# Editing an antibody Fv against D-tyrosyl-tRNA(Tyr) deacylase

The target is D-tyrosyl-tRNA(Tyr) deacylase from an Oscillospiraceae bacterium.

Target sequence: MRLVIQRVLSASISIDGGPKKSMGKGLVVLFASSLDDGIPSDEAISKLASKTAKMRIFNDGDGKMNLSAEQLGLGIMAVPNFTLFAETAKGNRPSFSSSGERQHALDAFARYCEELEKYPLAQFIKGKFGSDMKVELINNGPVTIIVDTRDW

Starting heavy and light chains, each numbered sequentially: VH: QVQLEQSGAEVKKPGSSVKVSCKASGPDLDNYFISWVRQAPGQGLEWMGRISLSIGVANYAQKFQGRVTFTADKSTATSYMELRSLKSEDTAVYYCARRIIRPDFRGLDVWGLGTTVTVSS VL: DIVMTQSPLSLPVIPGEPASISCRSSQSLLEGNDNSALDWYLQKPGQSPQLLIYLASKRFSGVPDRFSGSGSGTDFTLTISRVEAEDVGVYYCLQTFDVEGLTFGGGTKLEIK

Predicted starting complex, target first:
Amino acid sequence: MRLVIQRVLSASISIDGGPKKSMGKGLVVLFASSLDDGIPSDEAISKLASKTAKMRIFNDGDGKMNLSAEQLGLGIMAVPNFTLFAETAKGNRPSFSSSGERQHALDAFARYCEELEKYPLAQFIKGKFGSDMKVELINNGPVTIIVDTRDW
Amino acid sequence: QVQLEQSGAEVKKPGSSVKVSCKASGPDLDNYFISWVRQAPGQGLEWMGRISLSIGVANYAQKFQGRVTFTADKSTATSYMELRSLKSEDTAVYYCARRIIRPDFRGLDVWGLGTTVTVSS
Amino acid sequence: DIVMTQSPLSLPVIPGEPASISCRSSQSLLEGNDNSALDWYLQKPGQSPQLLIYLASKRFSGVPDRFSGSGSGTDFTLTISRVEAEDVGVYYCLQTFDVEGLTFGGGTKLEIK
Repeated sequence: MRLVIQRVLSASISIDGGPKKSMGKGLVVLFASSLDDGIPSDEAISKLASKTAKMRIFNDGDGKMNLSAEQLGLGIMAVPNFTLFAETAKGNRPSFSSSGERQHALDAFARYCEELEKYPLAQFIKGKFGSDMKVELINNGPVTIIVDTRDW
Repeated sequence: QVQLEQSGAEVKKPGSSVKVSCKASGPDLDNYFISWVRQAPGQGLEWMGRISLSIGVANYAQKFQGRVTFTADKSTATSYMELRSLKSEDTAVYYCARRIIRPDFRGLDVWGLGTTVTVSS
Repeated sequence: DIVMTQSPLSLPVIPGEPASISCRSSQSLLEGNDNSALDWYLQKPGQSPQLLIYLASKRFSGVPDRFSGSGSGTDFTLTISRVEAEDVGVYYCLQTFDVEGLTFGGGTKLEIK
């Protein structure tokens, strides 16, 4: 599983031309899973959700990045982003996985969201796999963190 | 159930400070914030800011930034609000209120009885 | 800051009749799962405020079913289907969208005519 986590001042999403759903301060999380790594265990999913909610990248009273979204009661927007595993080593056209890979990514995202939603967050907004999504955000910093379970 | 006990009424002179306490009792003290809300005589409710009881992190409404300090004593489940450089317009009832933050509920569900602070020369 | 505007400021009512109180926000309060981050509170004379409605339309535990909330985004309404004498007090809306900057509406005084 691979995440791109952005610390945001604000974010919004519209899905298939639907109404815009907004949040203030928090995290935007782009999520992908590759079938090449196998089906993630429940433990790996739970650990990934914990790292997201408890990641200490918000500034404390001394200006140090010591506080988490969970501790501050902030929002999280989780967005399925299959193309995080795009192959780019050959040519200028990224390559993407088969249909079996898409079903794997959908299932992994659902499990991740289910675990992440258990945390005491002010807002939890999730994207819809396979939909047309328009994501707006203001990255605060910038602060962008990659979490890759291949490194575990 | 959760209850919030506030300290008693105070009479203060302009330029002084006041410290109001809010002691929480009951279950689930780890996952909520104490909000401080004031109400001047005949006026509406005004949110002053909040503090996490478990970690002691506070943030303040812009109007009170620099004049108010919230603290928490986790061992006694008590939050404190200190308002400095008091003026007559700070005469108000000061409430503490619990807020649980979840996607399905974020209301101020438990309120203290309020602490009357009178600022007069 | 998110500005909350209530109307009317004063609402005289006859017991047994319906009442409606309006609240408008300066920005959309719409969040995930189609909830809007808007609460309604009642402050009865001489009492602390009490929560009535959260997330625009959800009744808090123990609140009578004559109270209902409606609206989404920027425009919200509290409705009392049949006003009772015990409903007298000041009603406040509160936006909870900005967890670090809550703002109340100015209040609506409901009184018996």

All structures and outcomes here are computed, not measured, and each effect comes from comparing predicted interfaces.

## Step 1: heavy Pro103 to Leu, light Thr96 to Ser

What happens when heavy Pro103 becomes Leu and light Thr96 becomes Ser? The pair is computed to be favorable and becomes the running best. In CDR-H3, proline rests against target Leu121, while leucine also reaches target Glu117, Gln123 and Phe124, plausibly covering more nonpolar surface. Light position 96, in CDR-L3, has no lasting target contact either way. This step alone cannot divide the credit.

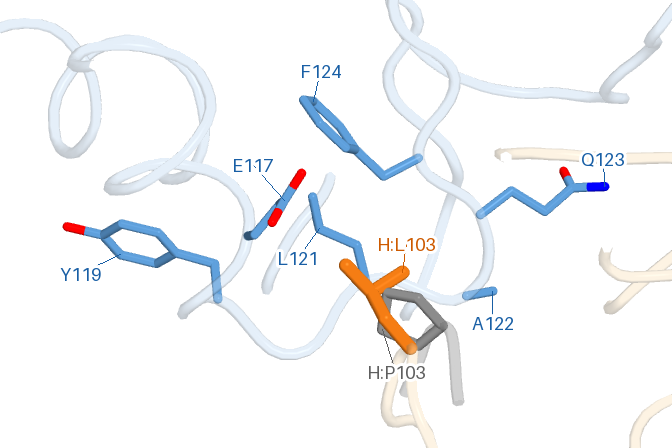
Heavy Pro103 to Leu near target Glu117, Leu121, Gln123 and Phe124, with the old side chain gray, the new one orange and target residues blue. Only one of the repeated predictions is pictured each time, with dashes for its possible hydrogen bonds; a bond that most other predictions lack is treated as absent in the text.

## Step 2: heavy Leu103 to Met

How does methionine compare with heavy Leu103? The predicted effect is negative, so leucine stays. Methionine keeps target Glu117 and Phe124 but lets go of Leu121 and Gln123, suggesting that an unbranched chain fills this patch less well. The backbone hydrogen bond between light Leu30 and target Ser22 also disappears.

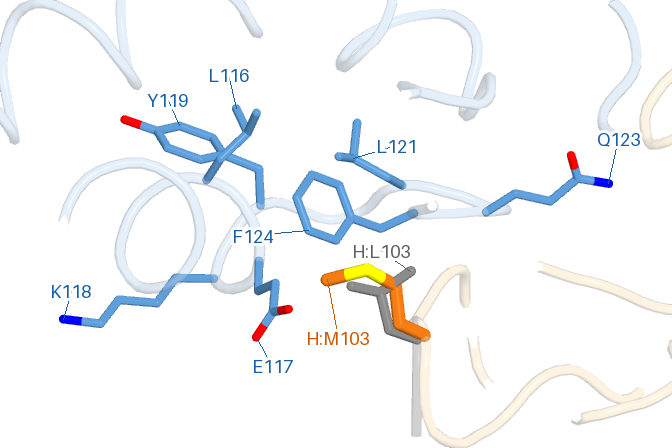
Heavy Leu103 to Met, with target residues including Glu117, Leu121, Gln123 and Phe124.

## Step 3: heavy Phe33 to Tyr, light Leu30 to Met

What follows from changing heavy Phe33 to Tyr and light Leu30 to Met? Together they are computed to be strongly unfavorable, and neither is kept. In the running best, Phe33 of CDR-H1 lies against target Leu72, while Leu30 of CDR-L1 touches target Pro19 and pairs its backbone with target Ser22. The variant has no reliably predicted placement, so its contacts cannot be read, and either edit could be responsible.

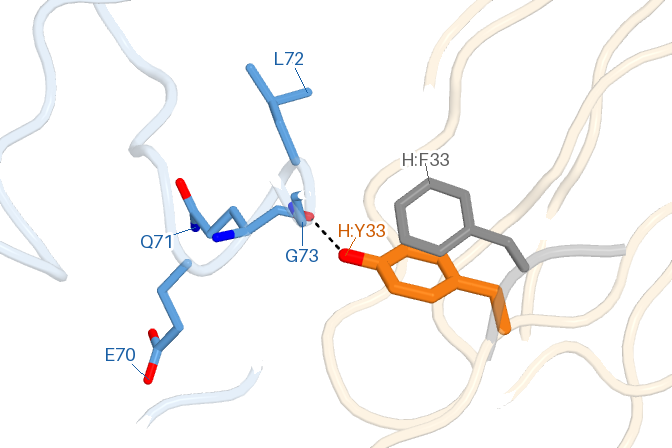
Heavy Phe33 to Tyr beside target Glu70, Gln71, Leu72 and Gly73.

## Step 4: heavy Ser54 to Lys

Does lysine in place of heavy Ser54 make a difference? The predicted effect is neutral, and serine stays. Neither residue at this CDR-H2 position holds a contact with the target. Light Leu30 loses its bond to target Ser22 and light Val99 leaves target Ala122, so these losses need not carry a cost.

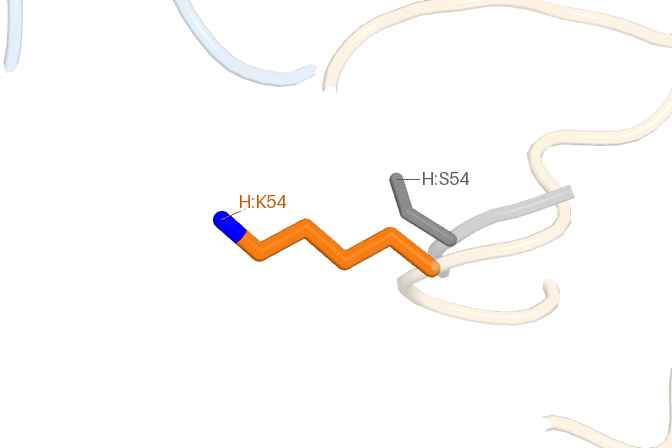
Heavy Ser54 to Lys, with no target residue near enough to draw.

## Step 5: heavy Leu103 to Pro

What if heavy Leu103 returns to proline while light Ser96 remains? This is computed to be unfavorable, and leucine is retained. Proline only grazes target Glu117, Tyr119 and Leu121, giving up leucine's broad packing. Because only position 103 changes, this comparison shows that leucine contributes in its own right, probably through its longer reach.

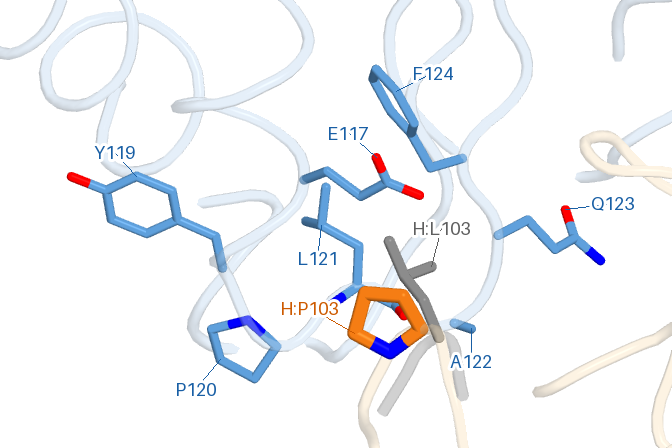
Heavy Leu103 to Pro, facing the target stretch from Glu117 to Phe124.

## Step 6: heavy Arg99 to Gln

How does the design respond when heavy Arg99 becomes Gln? The predicted effect is positive, and Gln99 joins the running best. Neither side chain at this CDR-H3 position steadily touches the target. Elsewhere, light Glu100 gains packing against target Leu74, while heavy Ile101 loses it against target Leu121. Removing the charge may let the loops settle differently, but the contacts give no clear explanation.

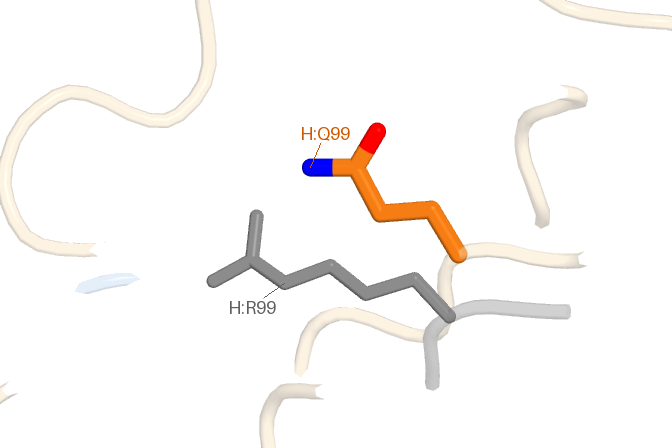
Heavy Arg99 to Gln, with no target residue in drawing range.

## Step 7: heavy Ser52 to Asn

What does asparagine do in place of heavy Ser52? The edit is computed to be about neutral and is not carried forward. Serine, in CDR-H2, has no stable target contact, whereas asparagine hydrogen-bonds to the backbone of target Gln71. Heavy Asn31 also gains a bond to the backbone of target Glu70. Such bonds may merely replace ones made with water.

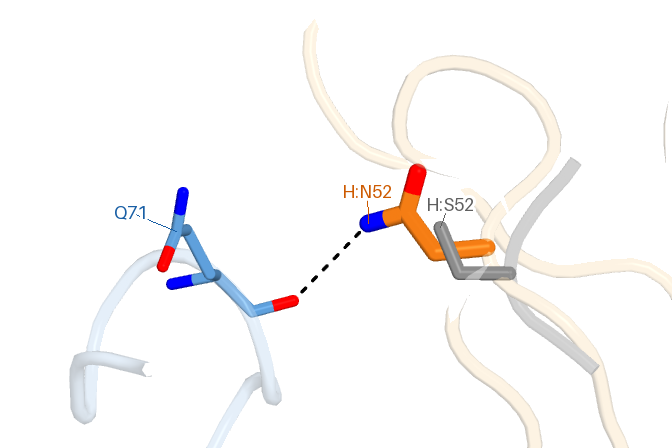
Heavy Ser52 to Asn next to target Gln71.

## Step 8: light Glu100 to Trp

How does tryptophan fare in place of light Glu100? The predicted effect is strongly negative, so glutamate stays. This CDR-L3 glutamate lies against target Lys25 and Leu74 and forms a salt bridge with the lysine. Tryptophan keeps the packing and adds target Leu72, but cannot pair charges. Backbone hydrogen bonds from light Leu30 to target Ser22 and from light Phe97 to target Gln123 also vanish. The missing charge and added bulk may both matter.

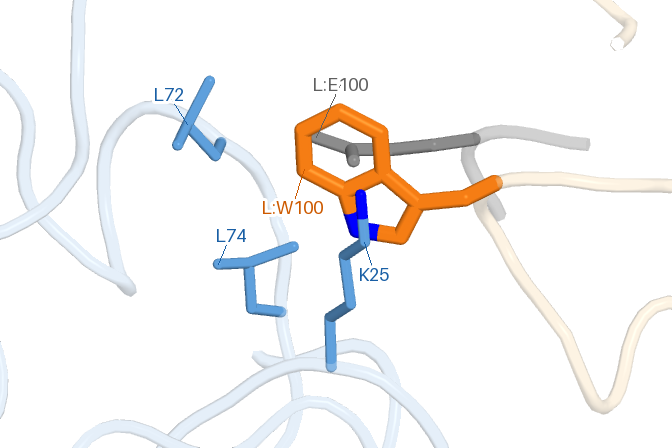
Light Glu100 to Trp among target Lys25, Leu72 and Leu74.

## Step 9: heavy Leu103 to Phe

What does an aromatic ring do in place of heavy Leu103? Phenylalanine is computed to be highly unfavorable and is set aside. It still meets target Glu117, Gln123 and Phe124, but trades packing on target Leu121 for a backbone hydrogen bond to it. Taken with methionine and proline, this suggests that the patch prefers leucine's branched shape, although the contacts hardly explain so large a drop.

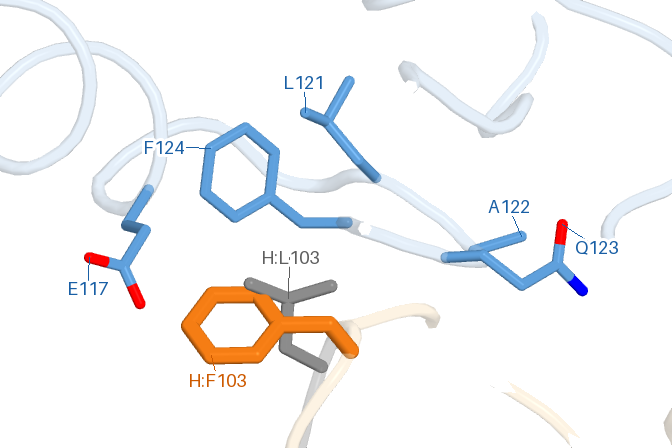
Heavy Leu103 to Phe with target Glu117, Leu121, Ala122, Gln123 and Phe124.

## Step 10: heavy Arg102 to Asn

What comes of changing heavy Arg102 to Asn? A large negative effect is predicted, and arginine remains. In CDR-H3, arginine only brushes target Leu121, and asparagine is similarly loose against target Pro120, Leu121 and Ala122. The bond between light Leu30 and target Ser22 is lost, but that also happened in the neutral step 4. The contacts leave this result unexplained.

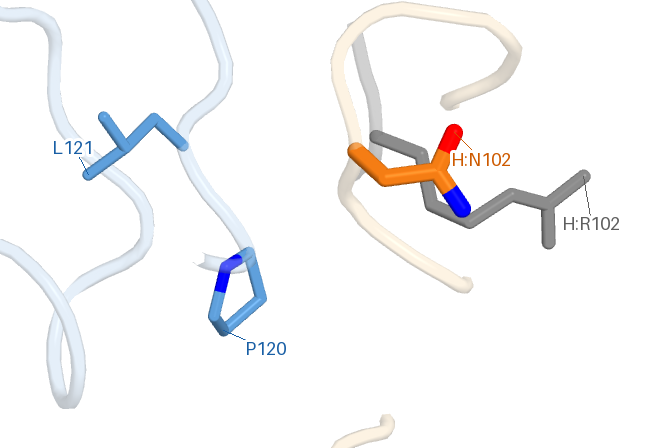
Heavy Arg102 to Asn near target Pro120 and Leu121.

## Step 11: light Ala37 to Gly

Does trimming light Ala37 to glycine matter? The edit is computed to be strongly favorable, and Gly37 enters the running best. This CDR-L1 position has no persistent target contact before or after, so contacts do not account for the gain. Glycine allows backbone angles that alanine resists, which might help the loop present its neighboring residues.

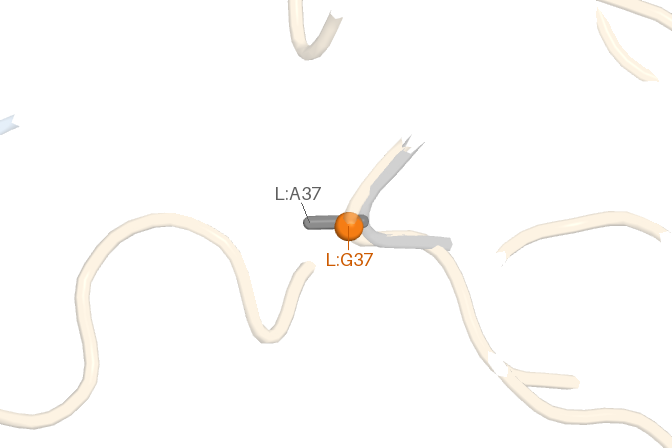
Light Ala37 to Gly, with no target residue close enough to show.

## Step 12: heavy Phe33 to Leu, heavy Arg102 to Ile

What is the result of pairing heavy Phe33 to Leu with heavy Arg102 to Ile? The predicted effect is sharply negative, and both edits are dropped. Beforehand, Phe33 sits against target Leu72 and Arg102 skims target Leu121. Afterward, the antibody cannot be placed on the target with confidence. Losing the ring, the charge or both could be the cause.

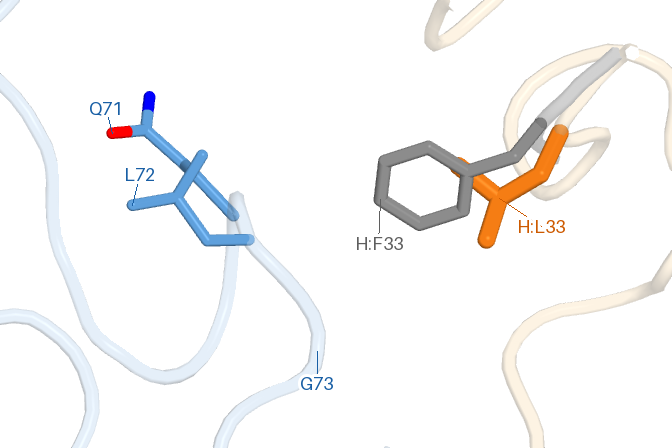
Heavy Phe33 to Leu, with the variant overlaid on the earlier design's pose, near target Gln71, Leu72 and Gly73.

## Step 13: heavy Arg102 to Lys

How does lysine compare with heavy Arg102? The swap is computed to be essentially neutral, and arginine stays. Both make only glancing contact with target Leu121. Since lysine is tolerated and asparagine is not, a long, positively charged side chain may be what matters here.

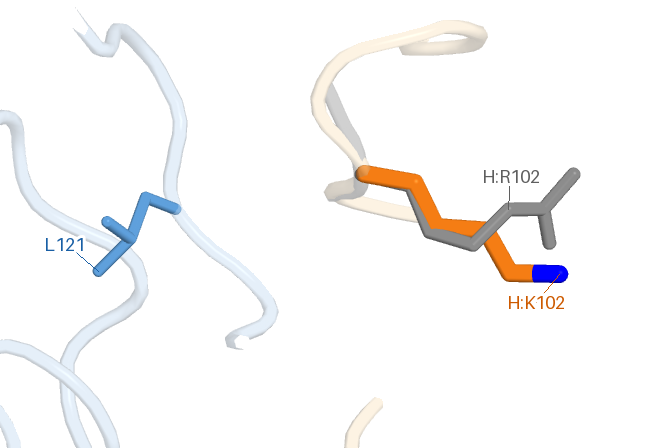
Heavy Arg102 to Lys beside target Leu121.

## Step 14: light Gly101 to Ser

What happens when light Gly101 becomes serine? The predicted effect is negligible, and glycine is kept. Neither residue engages the target steadily, and this CDR-L3 position appears to have room for a small side chain.

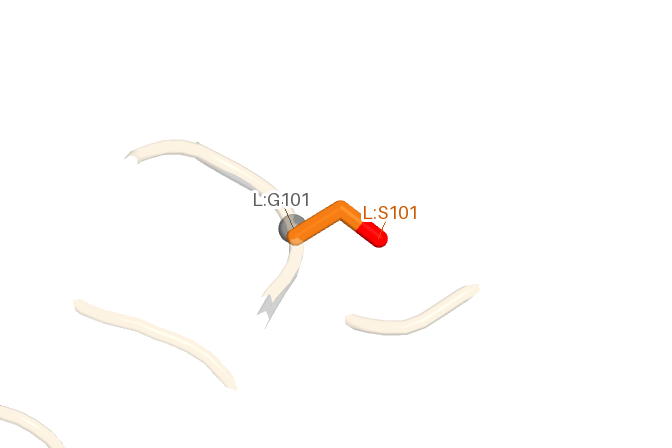
Light Gly101 to Ser, with no target residue near enough to appear.

## The resulting design

The overall best is the design from step 11, carrying heavy Gln99 and Leu103 with light Gly37 and Ser96. It is computed to be far more favorable than the start, and its interface is predicted with confidence.

Final sequences: VH: QVQLEQSGAEVKKPGSSVKVSCKASGPDLDNYFISWVRQAPGQGLEWMGRISLSIGVANYAQKFQGRVTFTADKSTATSYMELRSLKSEDTAVYYCARQIIRLDFRGLDVWGLGTTVTVSS VL: DIVMTQSPLSLPVIPGEPASISCRSSQSLLEGNDNSGLDWYLQKPGQSPQLLIYLASKRFSGVPDRFSGSGSGTDFTLTISRVEAEDVGVYYCLQSFDVEGLTFGGGTKLEIK

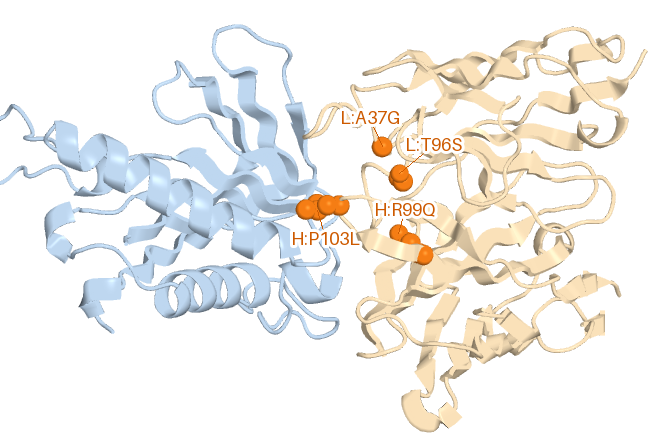
The whole final complex, with the target pale blue, the binder pale orange and side chains that differ from the start as orange spheres.

## What this target wants from a binder

The predictions favor a branched, nonpolar leucine at heavy 103, against target Glu117, Leu121, Gln123 and Phe124. They also favor an acidic residue at light 100, paired with target Lys25. Away from direct contact, they prefer glycine at light 37, glutamine at heavy 99 and a long, basic side chain at heavy 102.

The rest of the modelled interface was never edited singly. Heavy Phe33, Ile55, Val57 and Ile101 supply nonpolar packing along the target from Leu67 to Gly73, while heavy Arg50 and Arg106 bond to the backbones of target Leu72 and Ala122. Light Leu30 and Phe97 pack around target Pro19 to Met23 and make backbone bonds to target Ser22 and Gln123, respectively. Light Glu31 bonds to target Gln123, light Asp34 pairs with target Lys21, and light Val99 covers target Ala122.

The predictions argue against proline, methionine or phenylalanine at heavy 103, asparagine at heavy 102 and tryptophan at light 100. They also suggest caution with heavy Phe33, since both paired edits involving it left no dependable complex.